The target is an ArsR family transcriptional regulator from Haloferacales.

Target sequence: MLGHKPNAEETDRAMNILSHSCRRRLLFELYEQVNSGGGESISYIGLTPLGTEKKRTLLYHAHLPKLEESGYITWNEAEKTIQRGSRWEEIEPLLELIYSHLYELPPFLQGTRSDKNGMKC

Starting binder: PSEAEKQFAAMAKEILAHPEKPITDKEFEKLLRLIVKIHNESAERMAKASGEEAAKIKAELPGFFRDFFTIDLLHD

Here is the predicted structure of the unmutated complex.
């Protein structure tokens, strides 16, 4: 039986997407929502604090488009939500692997959960 | 220790020596690649091992990450 092993392009795509803290936070919030049985989508409007127009601009003009282009999420701009995309199964094992080690790392490396200081959009 | 483990330890020490500096996206990506590599190497060892030896290998991995950061946190 052949298991799918990610090729170099798939690995590099996932690593590039995960390299920015805003994209990490969005993906892990979605991961936790789906795996907790809390629903199929998350709202991202609460992830950018008021008064950070530059971060909000980057969210709408860089991060959400890049996440959607990757295929990892589907972006619903009208509802201000994201949900799993057609390529979610390509990045989910990596999210799960990172998530399983997260509690062994110091807090400044653990900012992928709802940590208000480490993983801001 | 493996080459990936050595690289992780060296990079973690450097980051923790400068706690006032935020970790960059590039540094995070490097750490992430090393974490994945260390995990995959552990999985390969478990696949080649007998049941008791595989269980021992599995149990060592969480302690590896804690041992490096626990020591460095006490320093800082």
């Amino acid at each position: 039986m052949l298991g799918h092993k990610p090729n170099a392009e798939e690995t590099d795509r996932a690593m590039n997407i995960l390299s920015h803290s805003c994209r990490r936070r969005l993906l892990f919030e979605l991961y936790e929502q789906v795996n907790s049985g809390g629903g199929e989508s998350i709202s991202y409007i609460g992830l950018t604090p008021l008064g950070t127009e530059k971060k909000r601009t980057l969210l709408y003009h860089a991060h959400l488009p890049k996440l959607e282009e990757s295929g990892y999420i589907t972006w619903n701009e009208a509802e201000k939500t994201i949900q799993r995309g057609s390529r979610w199964e390509e990045i989910e094992p990596l999210l799960e692997l990172i998530y399983s080690h997260l509690y062994e790392l110091p807090p400044f490396l653990q900012g992928t959960r709802s940590d208000k200081n480490g993983m801001k959009c | 220790p493996s080459e990936a483990e050595k690289q992780f330890a060296a990079m973690a020490k450097e980051i923790l020596a400068h706690p006032e500096k935020p970790i960059t996206d590039k540094e995070f990506e490097k750490l992430l690649r090393l974490i994945v590599k260390i995990h995959n190497e552990s999985a390969e060892r478990m696949a080649k091992a007998s049941g008791e030896e595989a269980a021992k290998i599995k149990a060592e991995l969480p302690g590896f990450f804690r041992d490096f950061f626990t020591i460095d946190l006490l320093h800082d």

All structures and binding effects described here come from computation, and none was measured.

Ile23→Asn/Asp25→Phe/Phe65→Thr appeared detrimental to predicted binding, and the complex could not be modelled reliably. In the starting binder, loop residue Ile23 had no lasting contact, Asp25 on helix 2 lay against the target's Ser19 and His20, and Phe65 on helix 3 covered its His101 and Leu105. A bulky ring at the polar site or a small side chain at the more hydrophobic one could each have been responsible.

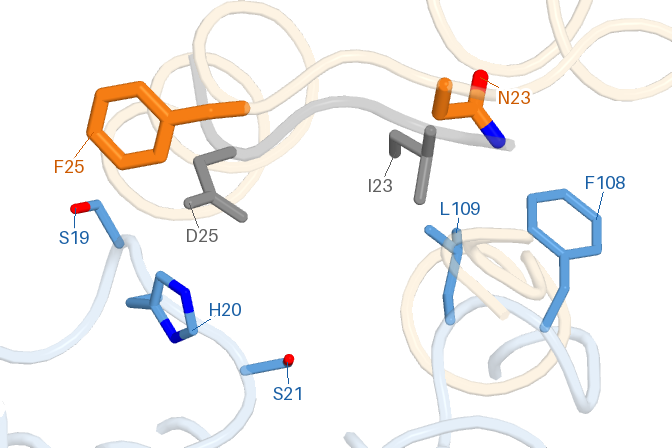
Asp25→Phe and Ile23→Asn, overlaid on the earlier pose near target Ser19, His20 and Phe108, with old side chains gray, new ones orange and target residues blue. Here and below, any dashes link polar atoms that lie close in one sampled model; a bond that most other predictions lack is treated as absent in the text.

The next candidate was Glu29→His/Pro62→Tyr, and the predicted call was reduced binding. Glu29 had rested on the target's Met15, and Pro62 on its Glu104. Both mutations put a ring with a new shape against the target, but with no dependable pose their effects could not be traced.

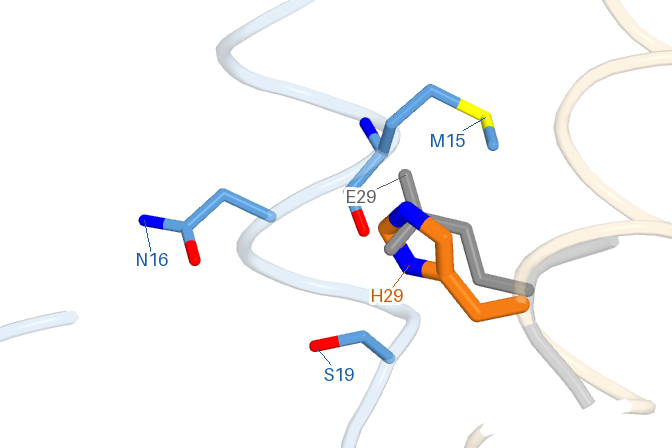
Glu29→His with target Met15, Asn16 and Ser19.

For Leu16→Gln/Leu31→Val, the computed result was near parity with the running best, still the starting binder. Leu16 on helix 1 had only grazed the target's Phe108, while Leu31 on helix 2 had met its Leu109. Both contacts disappeared and the pose shifted, suggesting that neither was essential. The mutations were not kept.

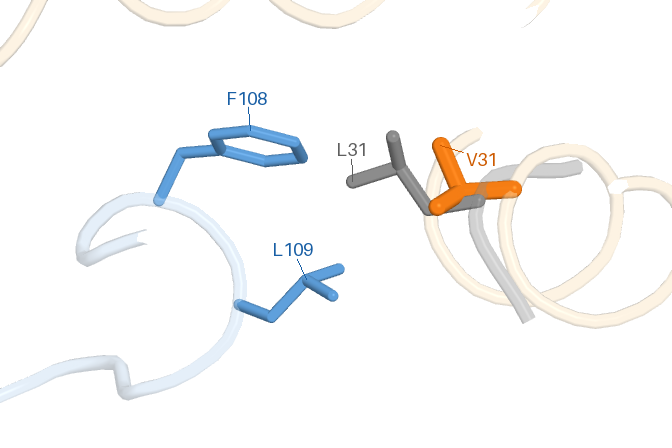
Leu31→Val with target Phe108 and Leu109.

Following Phe65→Trp/His75→Gln, predicted binding was greatly enhanced. Where Phe65 had covered the target's His101 and Leu105, tryptophan spanned Leu97, Ile98 and His101 and hydrogen-bonded to that histidine. An indole offers both a broad nonpolar face and a hydrogen-bond donor, which plausibly suited this mixed surface. In the binder's tail, His75 had held no stable contact, whereas Gln75 hydrogen-bonded to target Arg24.

The pose shifted as well. The binder's His39 reached target His101 and its Asp72 formed a salt bridge with target Arg113, while its Leu32 and Leu61 left target Ile98 and His101, respectively. The credit could not be divided between the mutations, and both were carried into the new running best.

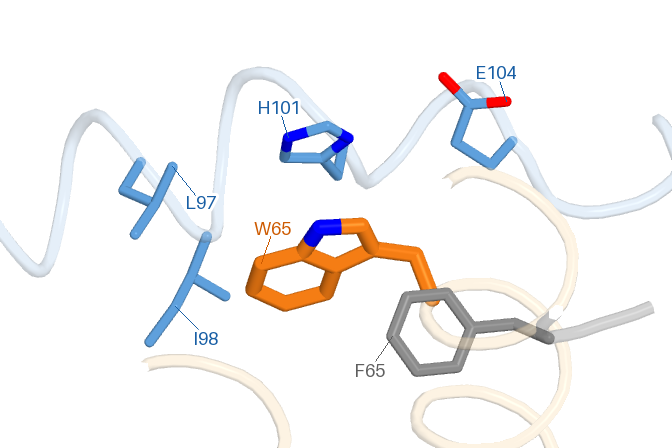
Phe65→Trp with target Leu97, Ile98, His101 and Glu104, the old binder overlaid on the new pose.

Phe28→Gly/Glu29→Phe/Leu73→Gly appeared severely detrimental to predicted binding and gave no trustworthy pose. Phe28 had lain against the target's Ser19 and Arg24, Glu29 against Met15, and Leu73 against Leu109. The glycines removed those side chains outright and may also have loosened helices 2 and 3.

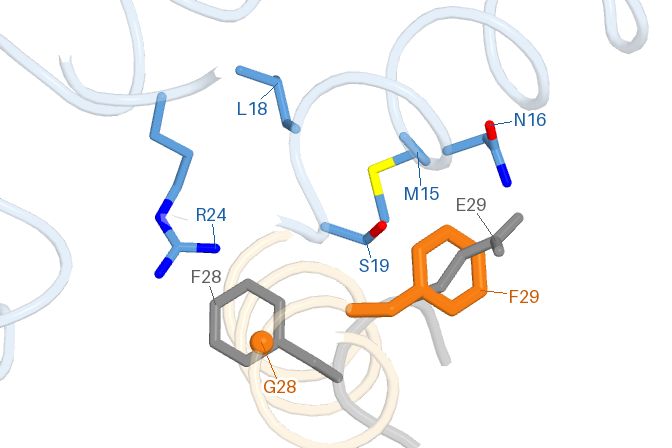
Glu29→Phe and Phe28→Gly with target Met15, Ser19 and Arg24.

With Asp25→Gln/Glu29→Gln, the prediction was much weaker binding. Gln25 hydrogen-bonded to the target's Ser19 but gave up the aspartate's contact with His20. Gln29 stayed on Met15 and also reached Ser19, while the bridge from binder Asp72 to target Arg113 was lost. Both mutations removed a negative charge near an arginine-rich stretch of the target, so weaker electrostatic attraction may have outweighed the new hydrogen bond.

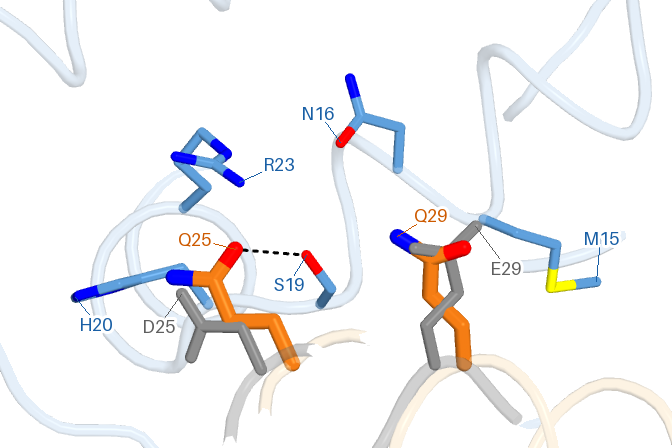
Glu29→Gln and Asp25→Gln with target Met15, Ser19, His20 and Arg23.

The Phe28→Tyr/Phe69→Asp candidate came out about level with the running best in predicted binding and was not adopted. Tyr28 kept a ring against the target's Arg24 and added a hydrogen bond to it, though it left Ser19. Phe69 on helix 3 had covered target Ile98, His101, Leu102, Leu105 and Arg113. Aspartate retained Leu102 and made a salt bridge with Arg113.

Elsewhere, the binder's Leu32 regained target Ile98 and its Phe68 and Asp72 reached Leu102, but its His39 and Trp65 lost their hydrogen bonds to His101. The gains and losses seem to have cancelled.

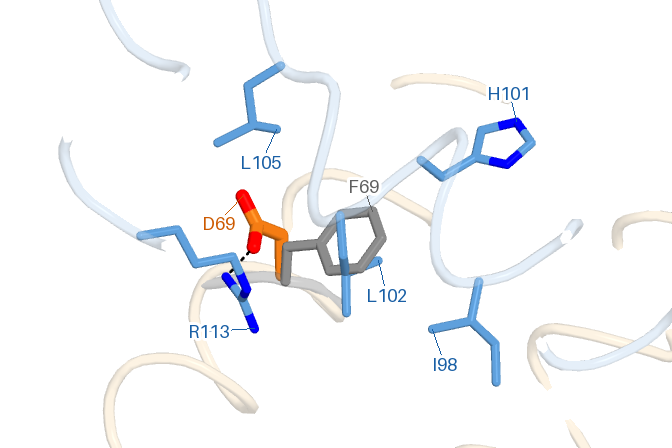
Phe69→Asp with target Ile98, His101, Leu102, Leu105 and Arg113.

After Phe28→Ile/Arg33→Gln/Leu73→Met, computed binding was sharply reduced. Ile28 touched the target's Ser19 but not Arg24. Gln33 remained on Met15 but, being neutral, could not preserve the arginine's salt bridge to Asp12, and Met73 lost the leucine's contact with Leu109. The binder's Phe69 also came away from target Ile98 and His101, so the damage was spread over both helices.

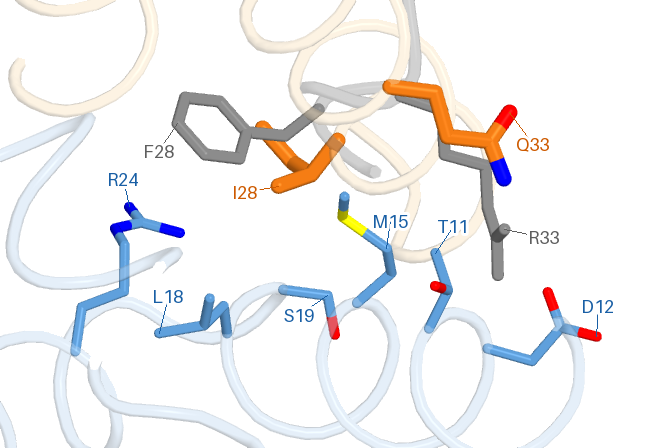
Phe28→Ile and Arg33→Gln with target Asp12, Met15, Ser19 and Arg24.

Leu32→Tyr/Arg33→His appeared highly unfavorable for predicted binding, leaving the binder's placement uncertain. Leu32 had sat against the target's Met15 and Leu18, a nonpolar site where tyrosine may have been too large or too polar. Histidine, shorter than arginine and mostly uncharged, was also a poor prospect for pairing with target Asp12.

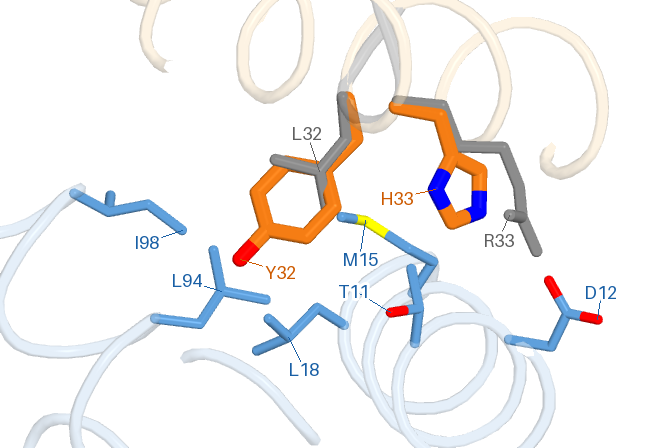
Leu32→Tyr and Arg33→His, overlaid on the earlier pose near target Asp12, Met15 and Leu18.

Next came Glu29→Leu/Phe69→Asp, for which the predicted call was a steep drop in binding. The binder took up a different pose, in which position 29 traded the target's Met15 for Ser19 and Asp69 had no persistent partner in place of the phenylalanine's broad patch. The same aspartate had been tolerated alongside Tyr28, so either that tolerance depended on context or losing Glu29 was costly.

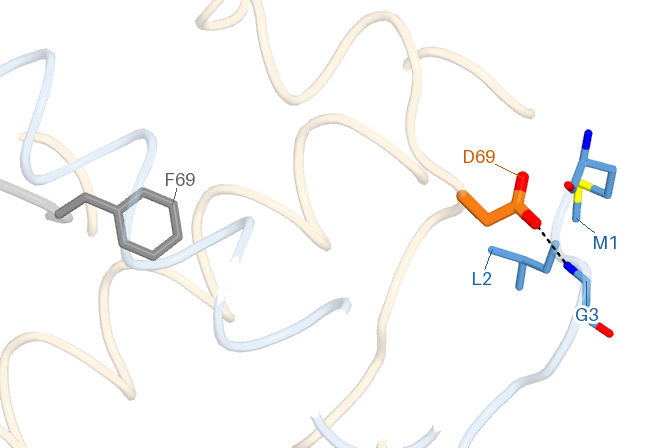
Phe69→Asp with target Met1, Leu2 and Gly3, the old binder overlaid on the new pose.

For Phe28→Val/Glu29→Leu, the modelled result was a large loss relative to the running best, with no reliable pose. The pair removed the ring that had met the target's Ser19 and Arg24 along with the acid beside Met15. Valine's short reach and modest helix propensity may both have contributed.

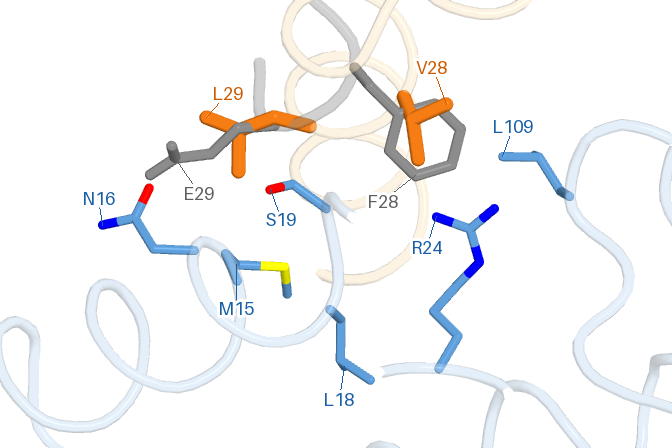
Phe28→Val and Glu29→Leu with target Met15, Ser19 and Arg24.

Following Trp65→Phe/Asp72→Met/Leu73→Gly, predicted binding was essentially unaltered. Phe65 kept the target's Leu97 and His101 but lost Ile98 and the hydrogen bond. Met72 replaced salt bridges to Arg24 and Arg113 with packing against Arg24 and Gly118, and Gly73 left Leu109, only brushing Asn117 and Gly118.

New contacts may have compensated: the binder's Val36 met target Leu94, and its Gln75 and Asp76 hydrogen-bonded to the backbone of target Ser19 and Gly118, respectively. The running best stayed as it was.

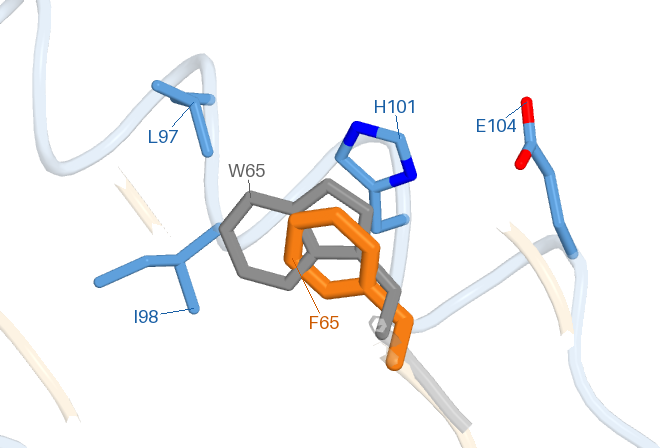
Trp65→Phe with target Leu97, Ile98, His101 and Glu104.

Phe28→Ser/Asp76→Tyr appeared very damaging to predicted binding. Ser28 hydrogen-bonded to the backbone of the target's Ser19 but offered nothing like the ring's packing on Ser19 and Arg24. At the binder's C-terminus, Asp76 had formed a salt bridge with target Arg25, whereas tyrosine merely skimmed Ser21 and Arg25. A single polar contact was apparently poor compensation for both losses.

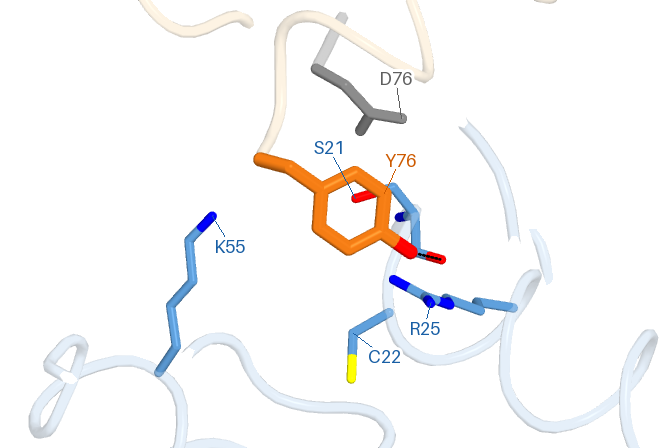
Asp76→Tyr with target Ser21, Cys22, Arg25 and Lys55.

For Phe28→Gln/Leu73→Ile/Gln75→Asp, the prediction was far poorer binding, and no well-defined complex emerged. The mutations altered both Phe28 and Gln75, which had engaged the target's Arg24 through packing and a hydrogen bond, as well as Leu73, which had met Leu109. Aspartate could in principle pair with an arginine, but nothing showed that it did so here.

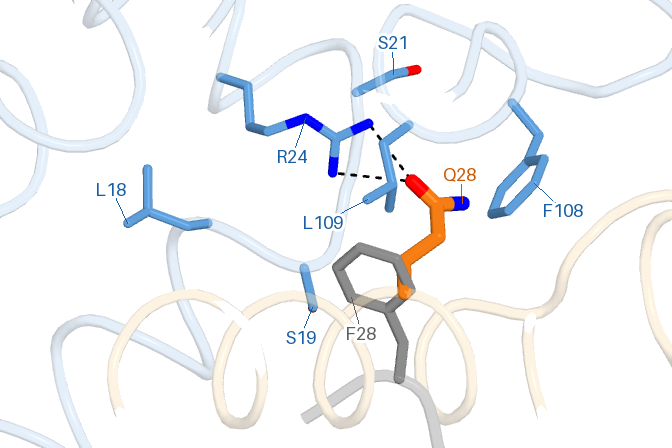
Phe28→Gln with target Leu18, Ser19, Ser21 and Arg24.

The Lys6→Arg/Phe69→Met/Asp76→Asn candidate showed a clear gain in predicted binding over the running best. Position 6 on helix 1 had no lasting target contact before or after. Met69 kept the target's Ile98, His101, Leu102 and Leu105 while releasing Arg113, its flexible chain presumably adapting to the nonpolar patch. Asn76 gave up the salt bridge to Arg25 and only lightly touched Ser21 and Lys120.

The backbone of binder Asp72 and Leu73 now hydrogen-bonded to target Lys120, and Leu73 reached Lys116. Against that, binder His39 left target His101 and Asp72 lost its bridge to Arg113. The new hold on the target's C-terminal region may explain the gain, though no one mutation could be credited. All three entered the running best.

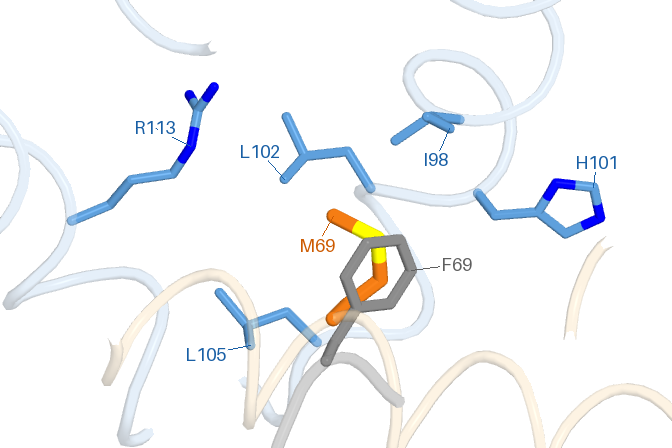
Phe69→Met with target Ile98, His101, Leu102, Leu105 and Arg113.

Following Glu29→Leu/Arg33→Tyr/Gln75→Leu, predicted binding fell markedly. Leu29 extended from the target's Met15 to Asn16 and Ser19, and Tyr33 stayed on Met15 but exchanged the Asp12 salt bridge for a hydrogen bond. Gln75 had touched target Ser21 and hydrogen-bonded to Ser19, Arg24 and Lys120, and leucine kept none of this. Binder Asp72 and Leu73 also lost Lys120, suggesting that the polar network around the tail mattered more than the added packing.

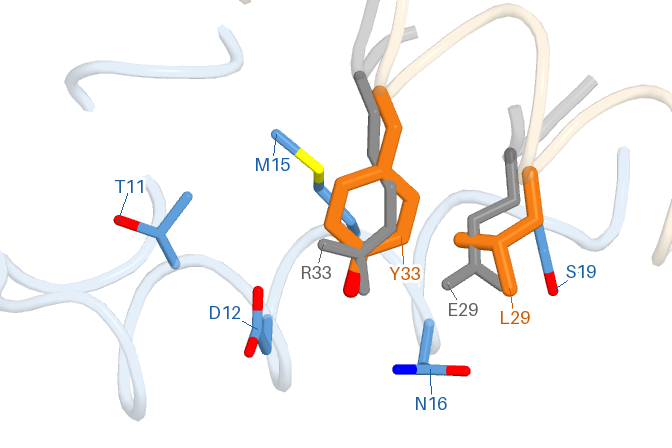
Glu29→Leu and Arg33→Tyr with target Asp12, Met15, Asn16 and Ser19.

Phe28→Leu/Trp65→Phe appeared strongly detrimental to computed binding. Leu28 made only glancing contact with the target's Ser19 and Arg24. Phe65 held Ile98 and His101 but lost Leu97, Glu104 and the hydrogen bond, and the end of helix 3 lost contacts with target Arg113, Lys116 and Lys120. Since the return to Phe65 had been tolerated in another combination, suspicion fell more on position 28, although the background differed.

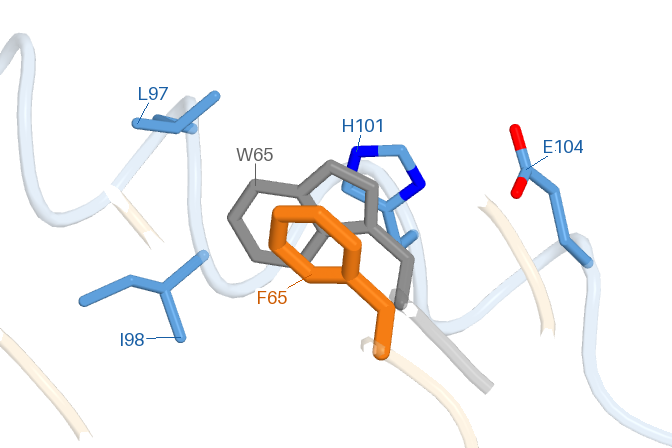
Trp65→Phe with target Leu97, Ile98, His101 and Glu104.

For Glu29→Ile/Leu32→Phe, the predicted call was substantially reduced binding. Ile29 added the target's Asn16 and Ser19 to Met15, and Phe32 added Leu94 and Ile98 to Met15 and Leu18. Binder Asp72 regained its bridge to target Arg113, but Asp72 and Leu73 lost their backbone hydrogen bonds to target Lys120, and Gln75 its bond to Ser19. Extra bulk on helix 2 may have disturbed how the tail was seated.

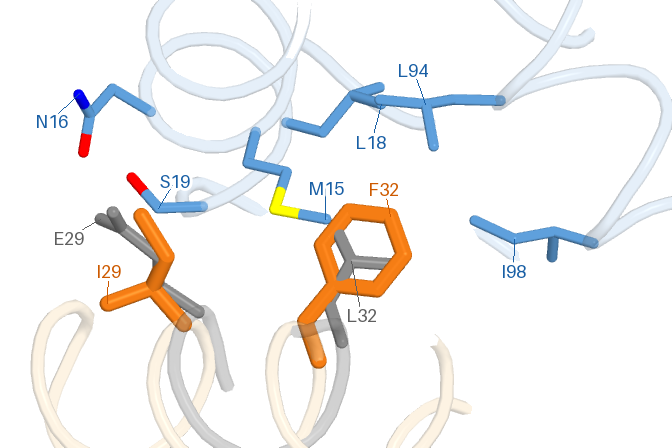
Leu32→Phe and Glu29→Ile with target Met15, Leu18, Leu94 and Ile98.

With Leu32→Ile/Leu73→Glu, the computed result was a heavy loss against the running best, and the binder sat in a different pose. Ile32 kept the target's Met15 but exchanged Leu18 for Leu94 and Ile98. Leu73 had lain against target Leu105, Leu109, Arg113 and Lys116, with its backbone bonded to Lys120. Glutamate held none of these, perhaps because the nearby positive charges could not offset placing an acid against leucines.

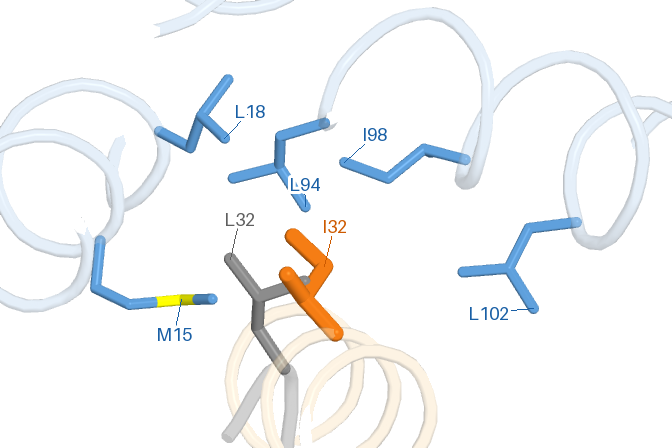
Leu32→Ile with target Met15, Leu18, Leu94 and Ile98.

The best design overall carried Lys6→Arg/Phe65→Trp/Phe69→Met/His75→Gln/Asp76→Asn. It was predicted to bind far better than the starting binder, and its interface was modelled with confidence.

Final binder: PSEAERQFAAMAKEILAHPEKPITDKEFEKLLRLIVKIHNESAERMAKASGEEAAKIKAELPGFWRDFMTIDLLQN

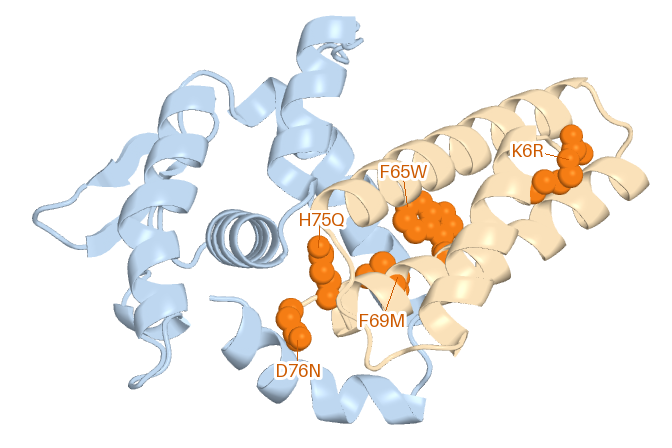
The whole final complex, with the target pale blue, the binder pale orange and side chains that differ from the start shown as orange spheres.

The predictions favored conserving the binder's helix 2: Asp25 against the target's Ser19 and His20, an aromatic ring at 28 against Arg24, Glu29 beside Met15, Leu32 on Met15 and Leu18, and Arg33 paired with Asp12. Binder Val36 and His39, never mutated, completed this face on target Met15 and Leu97. Every candidate that changed 25, 29, 32 or 33, or put a nonaromatic residue at 28, fared worse, even when it gained contacts. Because mutations always came in groups, these were patterns rather than isolated effects.

On helix 3, the predictions favored a large aromatic at 65, preferably tryptophan, over the target's Leu97, Ile98 and His101, and a nonpolar side chain such as methionine at 69 over Ile98, Leu102 and Leu105. The best design also had Asp72 paired with target Arg24, Leu73 against Leu105 and Leu109, and Gln75 hydrogen-bonding to Ser19 and Arg24, although one candidate changed both 72 and 73 at no evident cost. The changes to avoid, on these predictions, were removing the ring at 28, neutralizing the charges at 25, 29 and 33, reshaping Leu32, and trading the tail's hydrogen bonds for hydrophobic bulk.